Mutating a helical minibinder against the phosphatase SixA

The starting design is a 79-residue minibinder that rests two helices against SixA, a phosphohistidine phosphatase from Gammaproteobacteria.

The target sequence: MLKTLWIMRHGLAESEFDTDFNRALSAVGKSQAADVAEQLIKTEVELPDNMLVSPFRRTQETAQIVHQSLAIDKPFETEDLLVHFADPHLLGDFLLAAKFEKLIVVSHMPIVARLCQYLSPDCEIYGFQTAQVVKIEFDKNGVGKVNHSYLPRV

The starting binder: RTGAEERGIRILARLLTDWAEYVARQVAKGRLYDETLKDTLFFAQDSYKRAVPELKPILQYAIDVAKAGQEARRRAAAQ

In silico complex, binder last:
């Protein structure tokens, strides 16, 4: 049963690109991801043990930094439900039904905010900054509550 | 085109429209978040190239809203 979900928006991406799918994470975005990962290490009693990531280059590159920083043993996996306009209810139901316990996902606006709103009835998070992580803890009935939010300092 | 594909197009159209309208409301309220405007613009421009005809007007609307927000942001910064 899912106990803790960390929902992360990718770091700041480059403004110049050939395709949006291949738009790279910027130097600032890499620093943001590293900074937020360090905040998780210093603050969280338990860290994620699994990671799912949108297929877009900027989310993949954000995830690589975070995955290495958090020393997650299992390789991260690509999940198509994490793209911008996938169905947030389908995504939320999938995450709750899967056998994850401590999961971090790396995704995009708007779905990160919509997922928070779906999983946590009292959620007041309507937008994410780049590299922001929102932590949701679940009770025994699968009801989520936003517990904390991590913002990049760089 | 199958019935499943038609449902998928309708769902995507709804999600894109709701998002574009959300961004428009934020712009109207003066909430000019740079990263959100950029992500909206770039996603919609790139998606427009590959979109089925039904989605092109919605993607164009998202482009127009994001550009309007960027223009408003430039005017505010110049004051």
């Amino acid at each position: 049963m899912l106990k803790t979900l960390w929902i992360m928006r990718h770091g700041l991406a480059e403004s110049e690109f050939d395709t949006d799918f291949n738009r790279a994470l910027s130097a600032v975005g890499k620093s943001q991801a590293a900074d937020v990962a360090e905040q998780l290490i210093k603050t969280e009693v338990e860290l994620p043990d699994n990671m799912l990531v949108s297929p877009f280059r900027r989310t993949q590159e954000t995830a690589q930094i975070v995955h290495q920083s958090l020393a997650i043993d299992k390789p991260f996996e690509t999940e198509d439900l994490l793209v911008h306009f996938a169905d947030p209810h389908l995504l939320g139901d999938f995450l709750l039904a899967a056998k994850f316990e401590k999961l971090i996902v790396v995704s995009h606006m708007p779905i990160v905010a919509r997922l928070c709103q779906y999983l946590s009835p009292d959620c007041e998070i309507y937008g994410f900054q780049t590299a922001q992580v929102v932590k949701i803890e679940f009770d025994k009935n699968g009801v989520g509550k936003v517990n904390h939010s991590y913002l990049p300092r760089v | 085109r199958t019935g499943a594909e038609e449902r998928g197009i309708r769902i995507l159209a709804r999600l894109l429209t709701d998002w574009a309208e959300y961004v428009a409301r934020q712009v109207a309220k003066g909430r000019l978040y740079d990263e959100t405007l950029k992500d909206t613009l770039f996603f919609a421009q790139d998606s427009y190239k590959r979109a089925v005809p039904e989605l092109k007007p919605i993607l164009q609307y998202a482009i127009d809203v994001a550009k309007a927000g960027q223009e408003a942001r430039r005017r505010a910064a110049a004051q």

On the binder's first helix, Leu12, Leu15, Leu16 and Trp19 gather around Phe85, a loop residue of the target. On its second helix, Phe43 meets the target's His84 and Phe85, Phe42 lies against Phe17 and Arg23, and Asp39 forms salt bridges with Arg9 and Arg23.

All structures and binding effects described here are computed, and none is measured in a laboratory. Each variant is built on and compared with the parent, meaning the best design up to that point.

What does L32F do in a loop of the binder? Predicted binding is weaker. Leu32 has no lasting contact with the target, yet with phenylalanine there the complex has no dependable placement. The contacts do not explain this, and the starting design remains the parent.

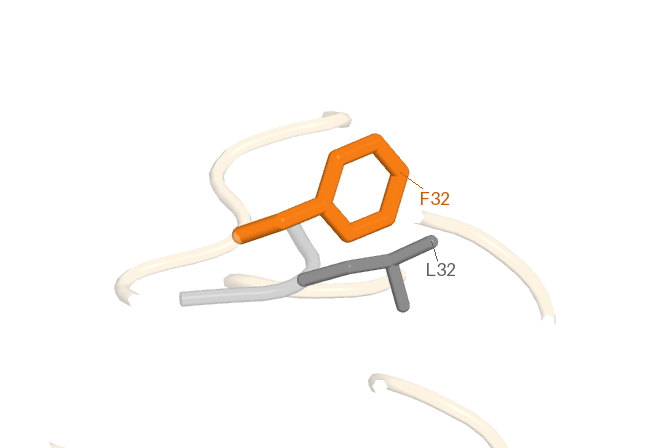
The L32F site has no target residue near enough to draw; throughout the close-ups, old side chains are gray, new ones orange and target residues blue. Each close-up shows one of several predicted models, with close polar atoms joined by dashes; a bond that most other predictions lack is treated as absent in the text.

How does T40L/F42L/K56R fare? Computed binding goes up, and this variant becomes the parent. Binder positions 40 and 56, on the second and third helices, make no regular target contact before or after. Leu42 keeps the target's Phe17 but lets go of Arg23. On the first helix, Ile11 now meets the target's Asp87 and Asp18 forms a salt bridge with Arg114, although the binder's Arg14 also comes near that like charge. No single mutation can take the credit.

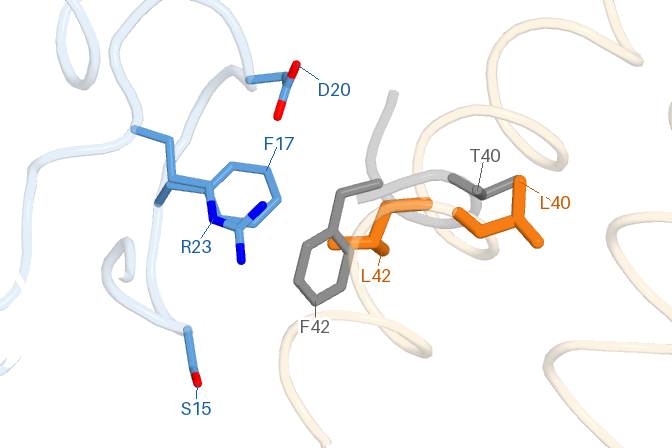
F42L and T40L are shown with target residues Ser15, Phe17, Asp20 and Arg23.

What about Y22M on the first helix? It underperforms badly in silico. In the parent, Tyr22 lies against the target's Met109, Tyr126 and Gly127, while the methionine variant has no reliable binding mode. Methionine is hydrophobic too, so the missing ingredient may be the broad, rigid ring or its hydroxyl.

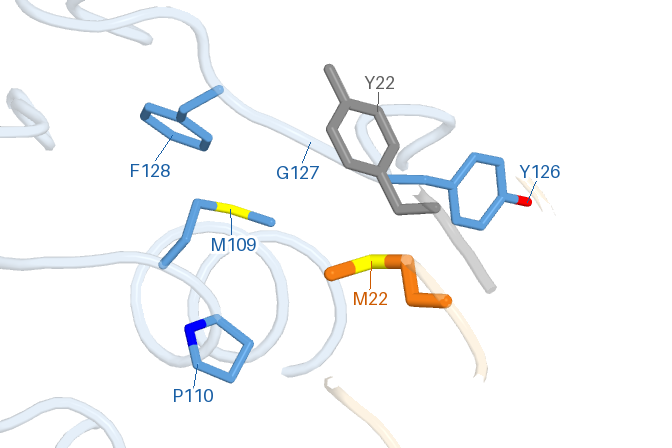
Y22M is shown with target residues Met109, Pro110, Tyr126, Gly127 and Phe128.

What follows from L12W/D18E/E35L? Predicted binding is much weaker, and the binder's position becomes uncertain. The parent's Leu12 touches the target's Phe85, its Asp18 pairs with Arg114, and its Glu35 rests on the target's Leu12 and Thr130. Tryptophan may crowd the first site, or leucine may suit the partly polar surroundings of position 35 poorly, but the effects cannot be separated.

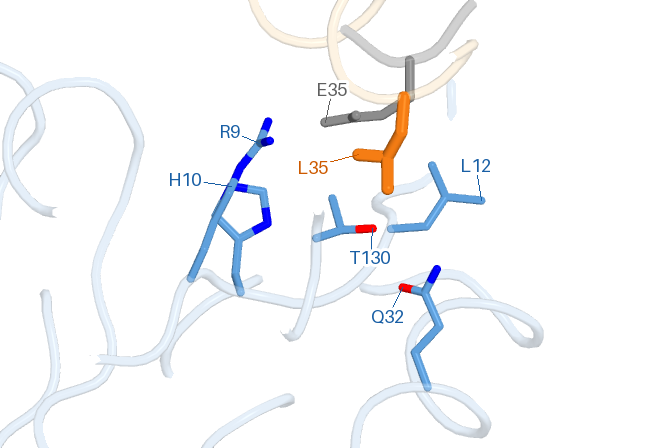
E35L is shown with target residues Arg9, His10, Leu12, Gln32 and Thr130.

How does I11H/L12A/L42E compare? The predicted effect is strongly negative, with no convincing complex. Three hydrophobic binder residues go at once: Ile11 from beside the target's Asp87, Leu12 from Phe85 and Leu42 from Phe17. Alanine has little reach and glutamate is a poor partner for an aromatic face, so lost packing on both helices is a plausible cause.

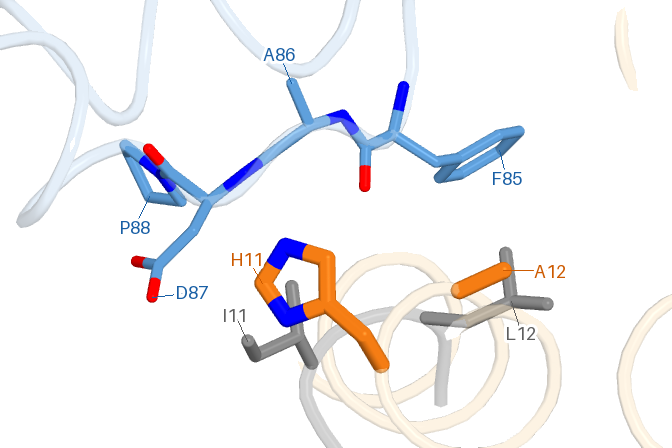
I11H and L12A are shown with target residues Phe85, Ala86, Asp87 and Pro88.

And L12M/D18S/E35K? Computed binding drops sharply, leaving no trustworthy arrangement. Methionine keeps position 12 hydrophobic, but serine cannot preserve Asp18's salt bridge with the target's Arg114. Lysine reverses the charge at position 35, near a part of the target that holds Arg9 and Arg23. Either change could hurt, though the three arrive together.

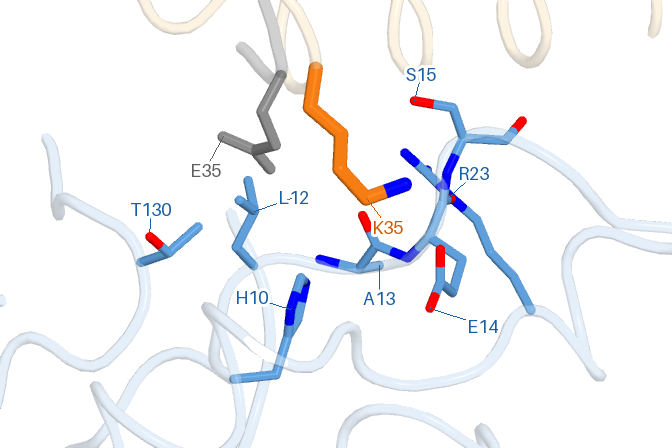
E35K, laid onto the parent's pose, is shown with target residues including His10, Leu12, Glu14, Arg23 and Thr130.

What does L12M do alone? Predicted binding is stronger, and the mutation is carried forward. Met12 contacts the target's Phe85 just as leucine does, and its unbranched, sulfur-containing chain may fit the ring more closely. This also suggests that the previous variant suffers from D18S, E35K or the combination.

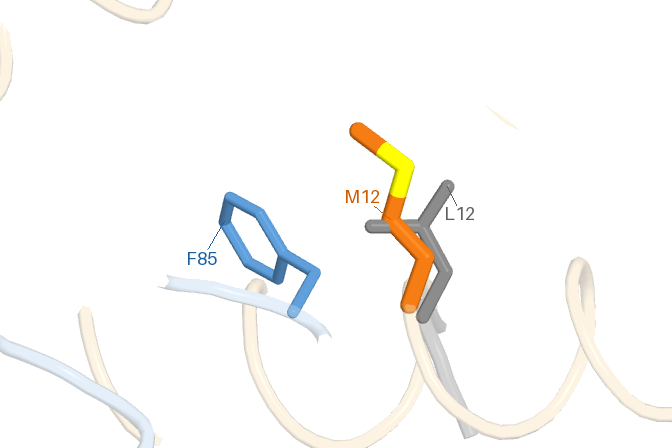
L12M is shown with the target's Phe85.

Where does L15E/Y22T/E35F land? It is far inferior by the score and has no well-defined place on the target. The binder's Leu15 normally sits among the target's Phe85, Pro88, Pro110 and Arg114, a largely nonpolar niche where burying a charge is probably costly. The variant also removes Tyr22's ring from Met109 and Tyr126, and puts a bulky group where Glu35 meets the target's Leu12.

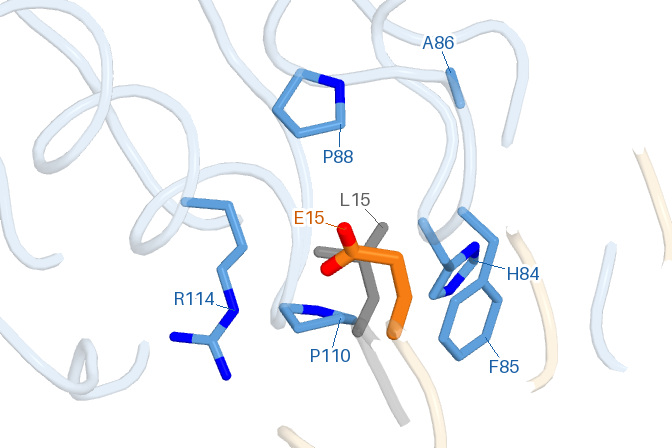
L15E is shown with target residues including Phe85, Pro88, Pro110 and Arg114.

What happens with M12K/Y22N/E35F? The variant underperforms by a wide margin in silico, and no reliable complex emerges. Lysine brings a charge to the position facing the target's Phe85, asparagine offers much less surface than Tyr22, and phenylalanine again replaces Glu35. The loss at position 22 echoes Y22M, although the blame here could be shared.

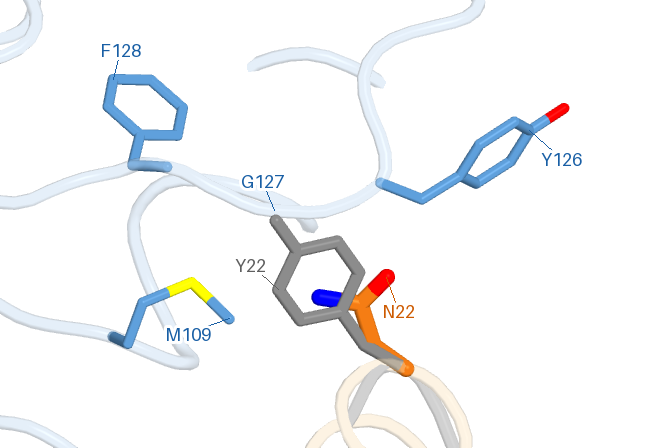
Y22N, laid onto the parent's pose, is shown with target residues Met109, Tyr126, Gly127 and Phe128.

What is the effect of R14A/L15Q/L42R? Predicted binding falls steeply, and the docking is uncertain. Removing the binder's Arg14 should ease repulsion from the target's Arg114. However, glutamine makes Leu15's niche more polar, and arginine puts a positive charge near the target's Arg23, which Leu42 only grazes in this parent. Those costs may outweigh any relief.

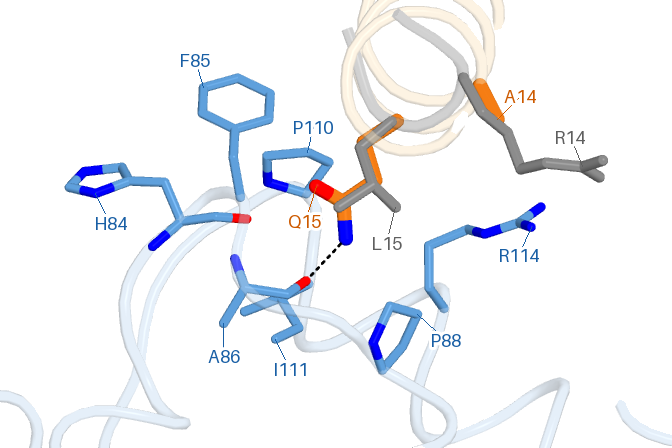
L15Q and R14A are shown with target residues including Phe85, Pro88, Pro110 and Arg114.

How does the binder respond to W19M? Computed binding goes up substantially, making this the new parent. Trp19 lies on the target's Phe85, Met109 and Pro110, whereas Met19 keeps Phe85 and Pro110 and trades Met109 for His84.

The whole binder also shifts. Its Leu15 moves from the target's Pro88 to Asp87, and its Tyr22 gains Pro110 and Arg114. Ile11 leaves Asp87, and the binder's Arg14 no longer sits close to Arg114. A reasonable inference is that the slimmer, flexible side chain lets the helix settle in a way that tryptophan's bulk prevents.

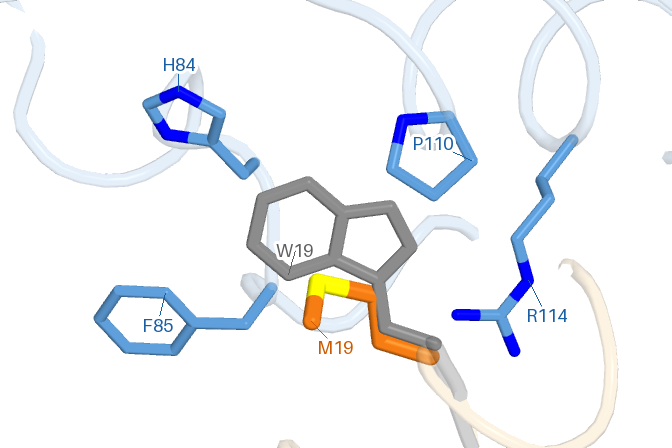
W19M, with the old binder laid onto the new pose, is shown with target residues His84, Phe85, Pro110 and Arg114.

What does L42F, a return to the starting residue, do now? Predicted binding is essentially unchanged, so leucine stays. In the current parent, Leu42 touches the target's Phe17 and Arg23, and phenylalanine keeps both while adding Ser15. Either hydrophobic side chain appears to serve.

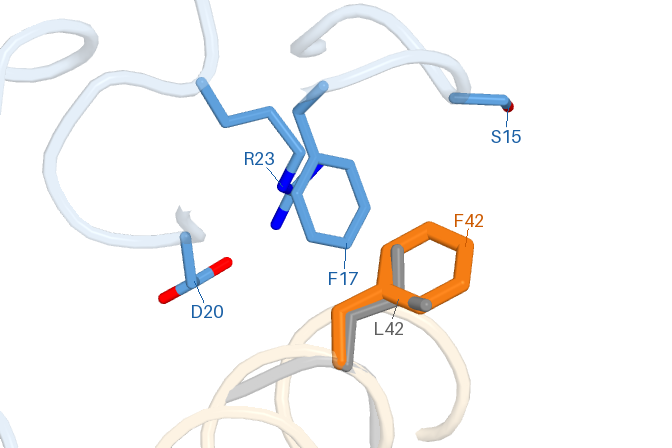
L42F is shown with target residues Ser15, Phe17, Asp20 and Arg23.

What about K38E on the second helix? It performs about as well as the parent in silico and is not kept. Lys38 hydrogen bonds to the target's Ser15, which glutamate merely brushes. Since losing the bond and reversing the charge make so little difference, this contact probably contributes little.

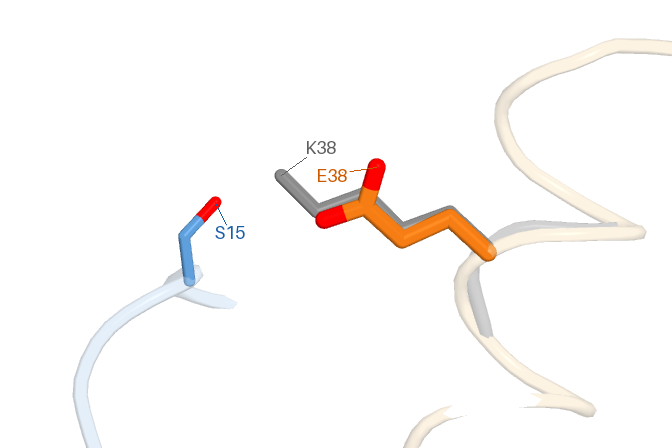
K38E is shown with the target's Ser15.

How does D18Q fare? The predicted effect is neutral, and the parent stands. In the shifted pose, the binder's Asp18 has only a glancing contact with the target's Arg114, and the same is true of glutamine. With the earlier salt bridge already gone, the negative charge seems dispensable.

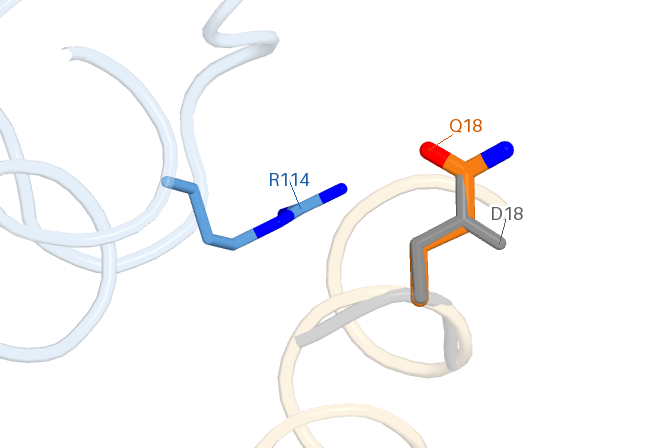
D18Q is shown with the target's Arg114.

What comes of E35H? Computed binding stays about level, so Glu35 remains. In this parent, glutamate forms a salt bridge with the target's Arg9 and rests on its Leu12 and Thr130. Histidine instead hydrogen bonds to Arg9 and Gln129 and packs against Gln129 and Thr130.

Other contacts rearrange too. The binder's Asp39 swaps the target's Arg58 for Arg9 and gains a hydrogen bond to His10, while Tyr22 gains packing on Gln117 but loses its bond to the backbone of Tyr126. The two polar networks appear roughly equivalent.

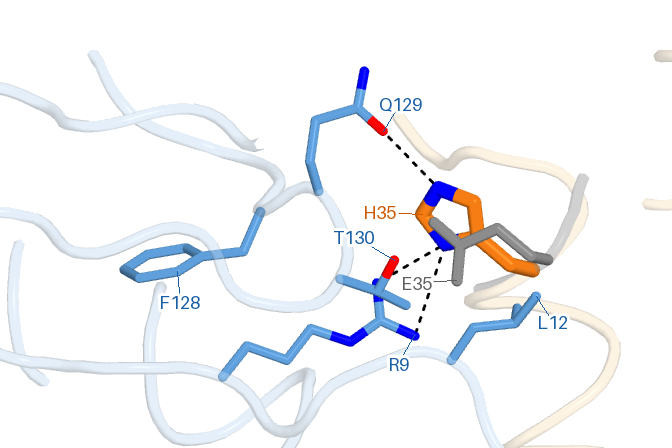
E35H is shown with target residues Arg9, Leu12, Phe128, Gln129 and Thr130.

How does M12K/V23Y/D39A turn out? Predicted binding is far weaker, with no credible placement. Lysine again replaces Met12 beside the target's Phe85, and a much larger tyrosine replaces Val23 against Pro110. Alanine removes Asp39's salt bridges to the target's Arg23 and Arg58. Each is a plausible liability, and none is isolated.

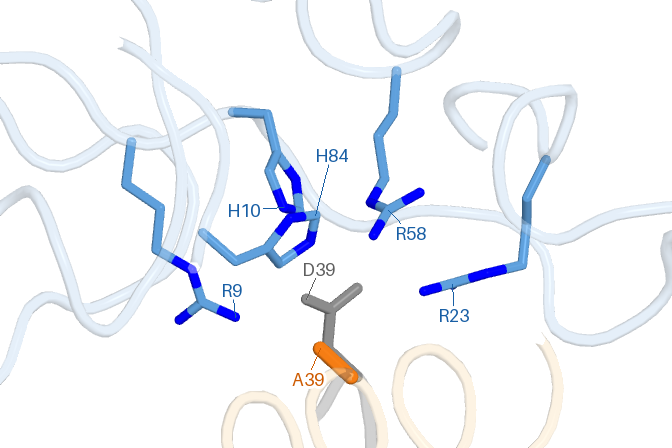
D39A, laid onto the parent's pose, is shown with target residues Arg9, His10, Arg23, Arg58 and His84.

What does T36D do on the second helix? Computed binding goes down a long way. Thr36 hydrogen bonds to the target's Arg9 and packs against Met109. Aspartate forms a salt bridge with Arg9 but loses Met109, and the binder shifts.

Older contacts return, with the binder's Ile11 on Asp87, Leu15 on Pro88 and Asp18 paired with Arg114. Meanwhile Leu15 leaves Asp87, Met19 leaves His84 and Tyr22 leaves Pro110, undoing contacts that came with W19M. Threonine's mix of hydroxyl and methyl probably suits this half-polar site, and the new salt bridges do not make up for losing it.

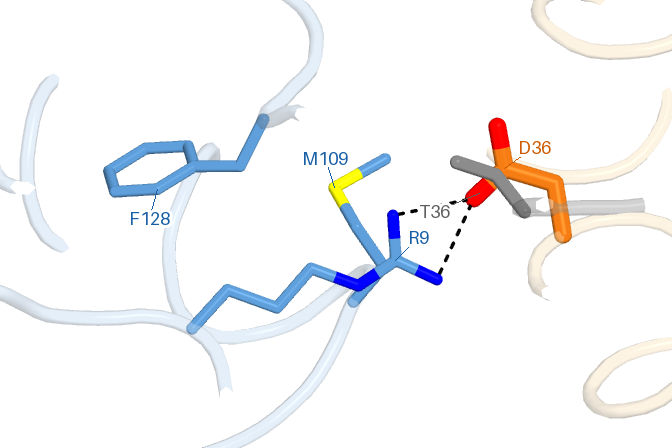
T36D is shown with target residues Arg9, Met109 and Phe128.

And D18Y? The predicted effect is negative. Like aspartate and glutamine at this binder position, tyrosine only skims the target's Arg114, so the contacts offer no clear reason. The large ring may be awkward to accommodate at the edge of the interface.

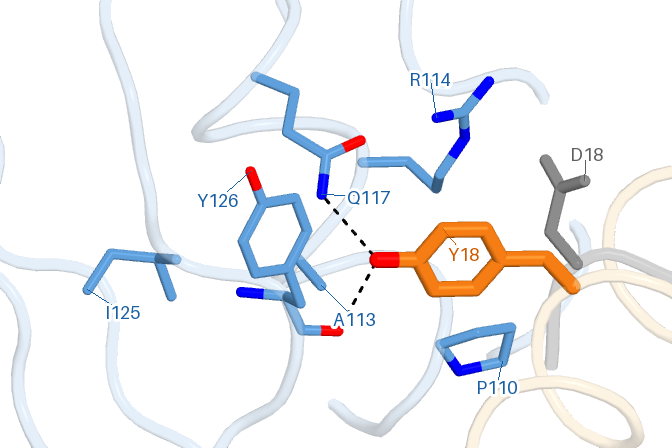
D18Y, with the old binder laid onto the new pose, is shown with target residues including Ala113, Arg114, Gln117 and Tyr126.

What happens with Y22V? Predicted binding is much weaker, and the complex can no longer be modelled with confidence. The parent's Tyr22 packs against the target's Pro110 and Arg114 and hydrogen bonds to Gln117 and the backbone of Tyr126. Valine is short and cannot make those side-chain bonds. Like the other replacements tried here, it lacks the long aromatic shape that the site seems to need.

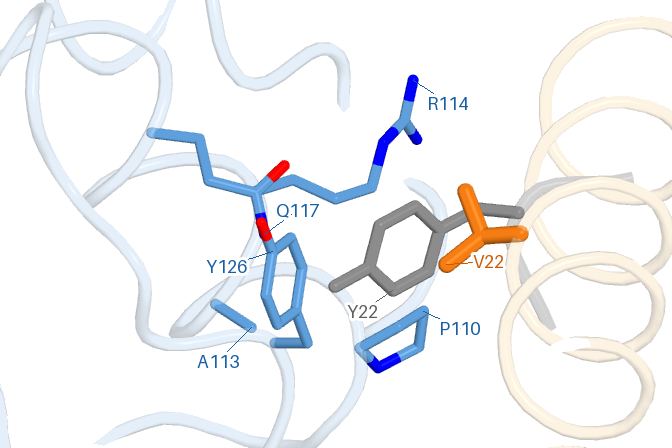
Y22V, laid onto the parent's pose, is shown with target residues Pro110, Ala113, Arg114, Gln117 and Tyr126.

The best design overall is L12M/W19M/T40L/F42L/K56R. Its predicted binding is far stronger than that of the starting design, and its interface is modelled with confidence.

Its sequence: RTGAEERGIRIMARLLTDMAEYVARQVAKGRLYDETLKDLLLFAQDSYKRAVPELRPILQYAIDVAKAGQEARRRAAAQ

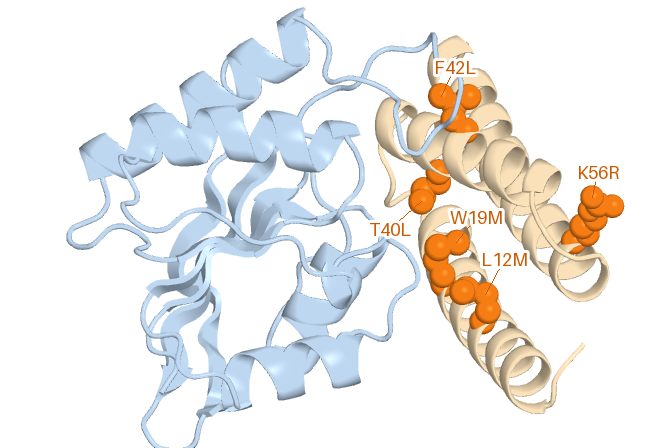
The final complex is shown with the target in pale blue, the binder in pale orange and the side chains that differ from the start as orange spheres.

For SixA, the predictions favor a hydrophobic first-helix face around the target's Phe85 and Pro110, made of Met12, Leu15, Leu16, Met19 and Val23. Flexible methionine does better than leucine at binder position 12 and much better than tryptophan at 19. Position 22 favors tyrosine, which supplies both a packing surface and hydrogen bonds.

On the second helix, the favored design meets the target's Arg9, Arg23 and Arg58 with small or acidic polar residues: threonine at 36, aspartate at 39, and glutamate or equally histidine at 35. Leucine or phenylalanine at 42 covers the target's Phe17, and Phe43 lies on Phe56, His84 and Phe85. Leu16, Val23, Asp39 and Phe43 are never changed alone, so the case for them rests mainly on their contacts. Binder positions 18 and 38 accept the polar substitutes tried singly.

The predictions argue against replacing Tyr22, putting aspartate at 36, or adding an aromatic ring at 18 or 32. Charged or polar residues at 12, 15 and 42 also look risky, though that evidence comes only from combined mutations. On this target, a close fit appears to count for more than an extra salt bridge.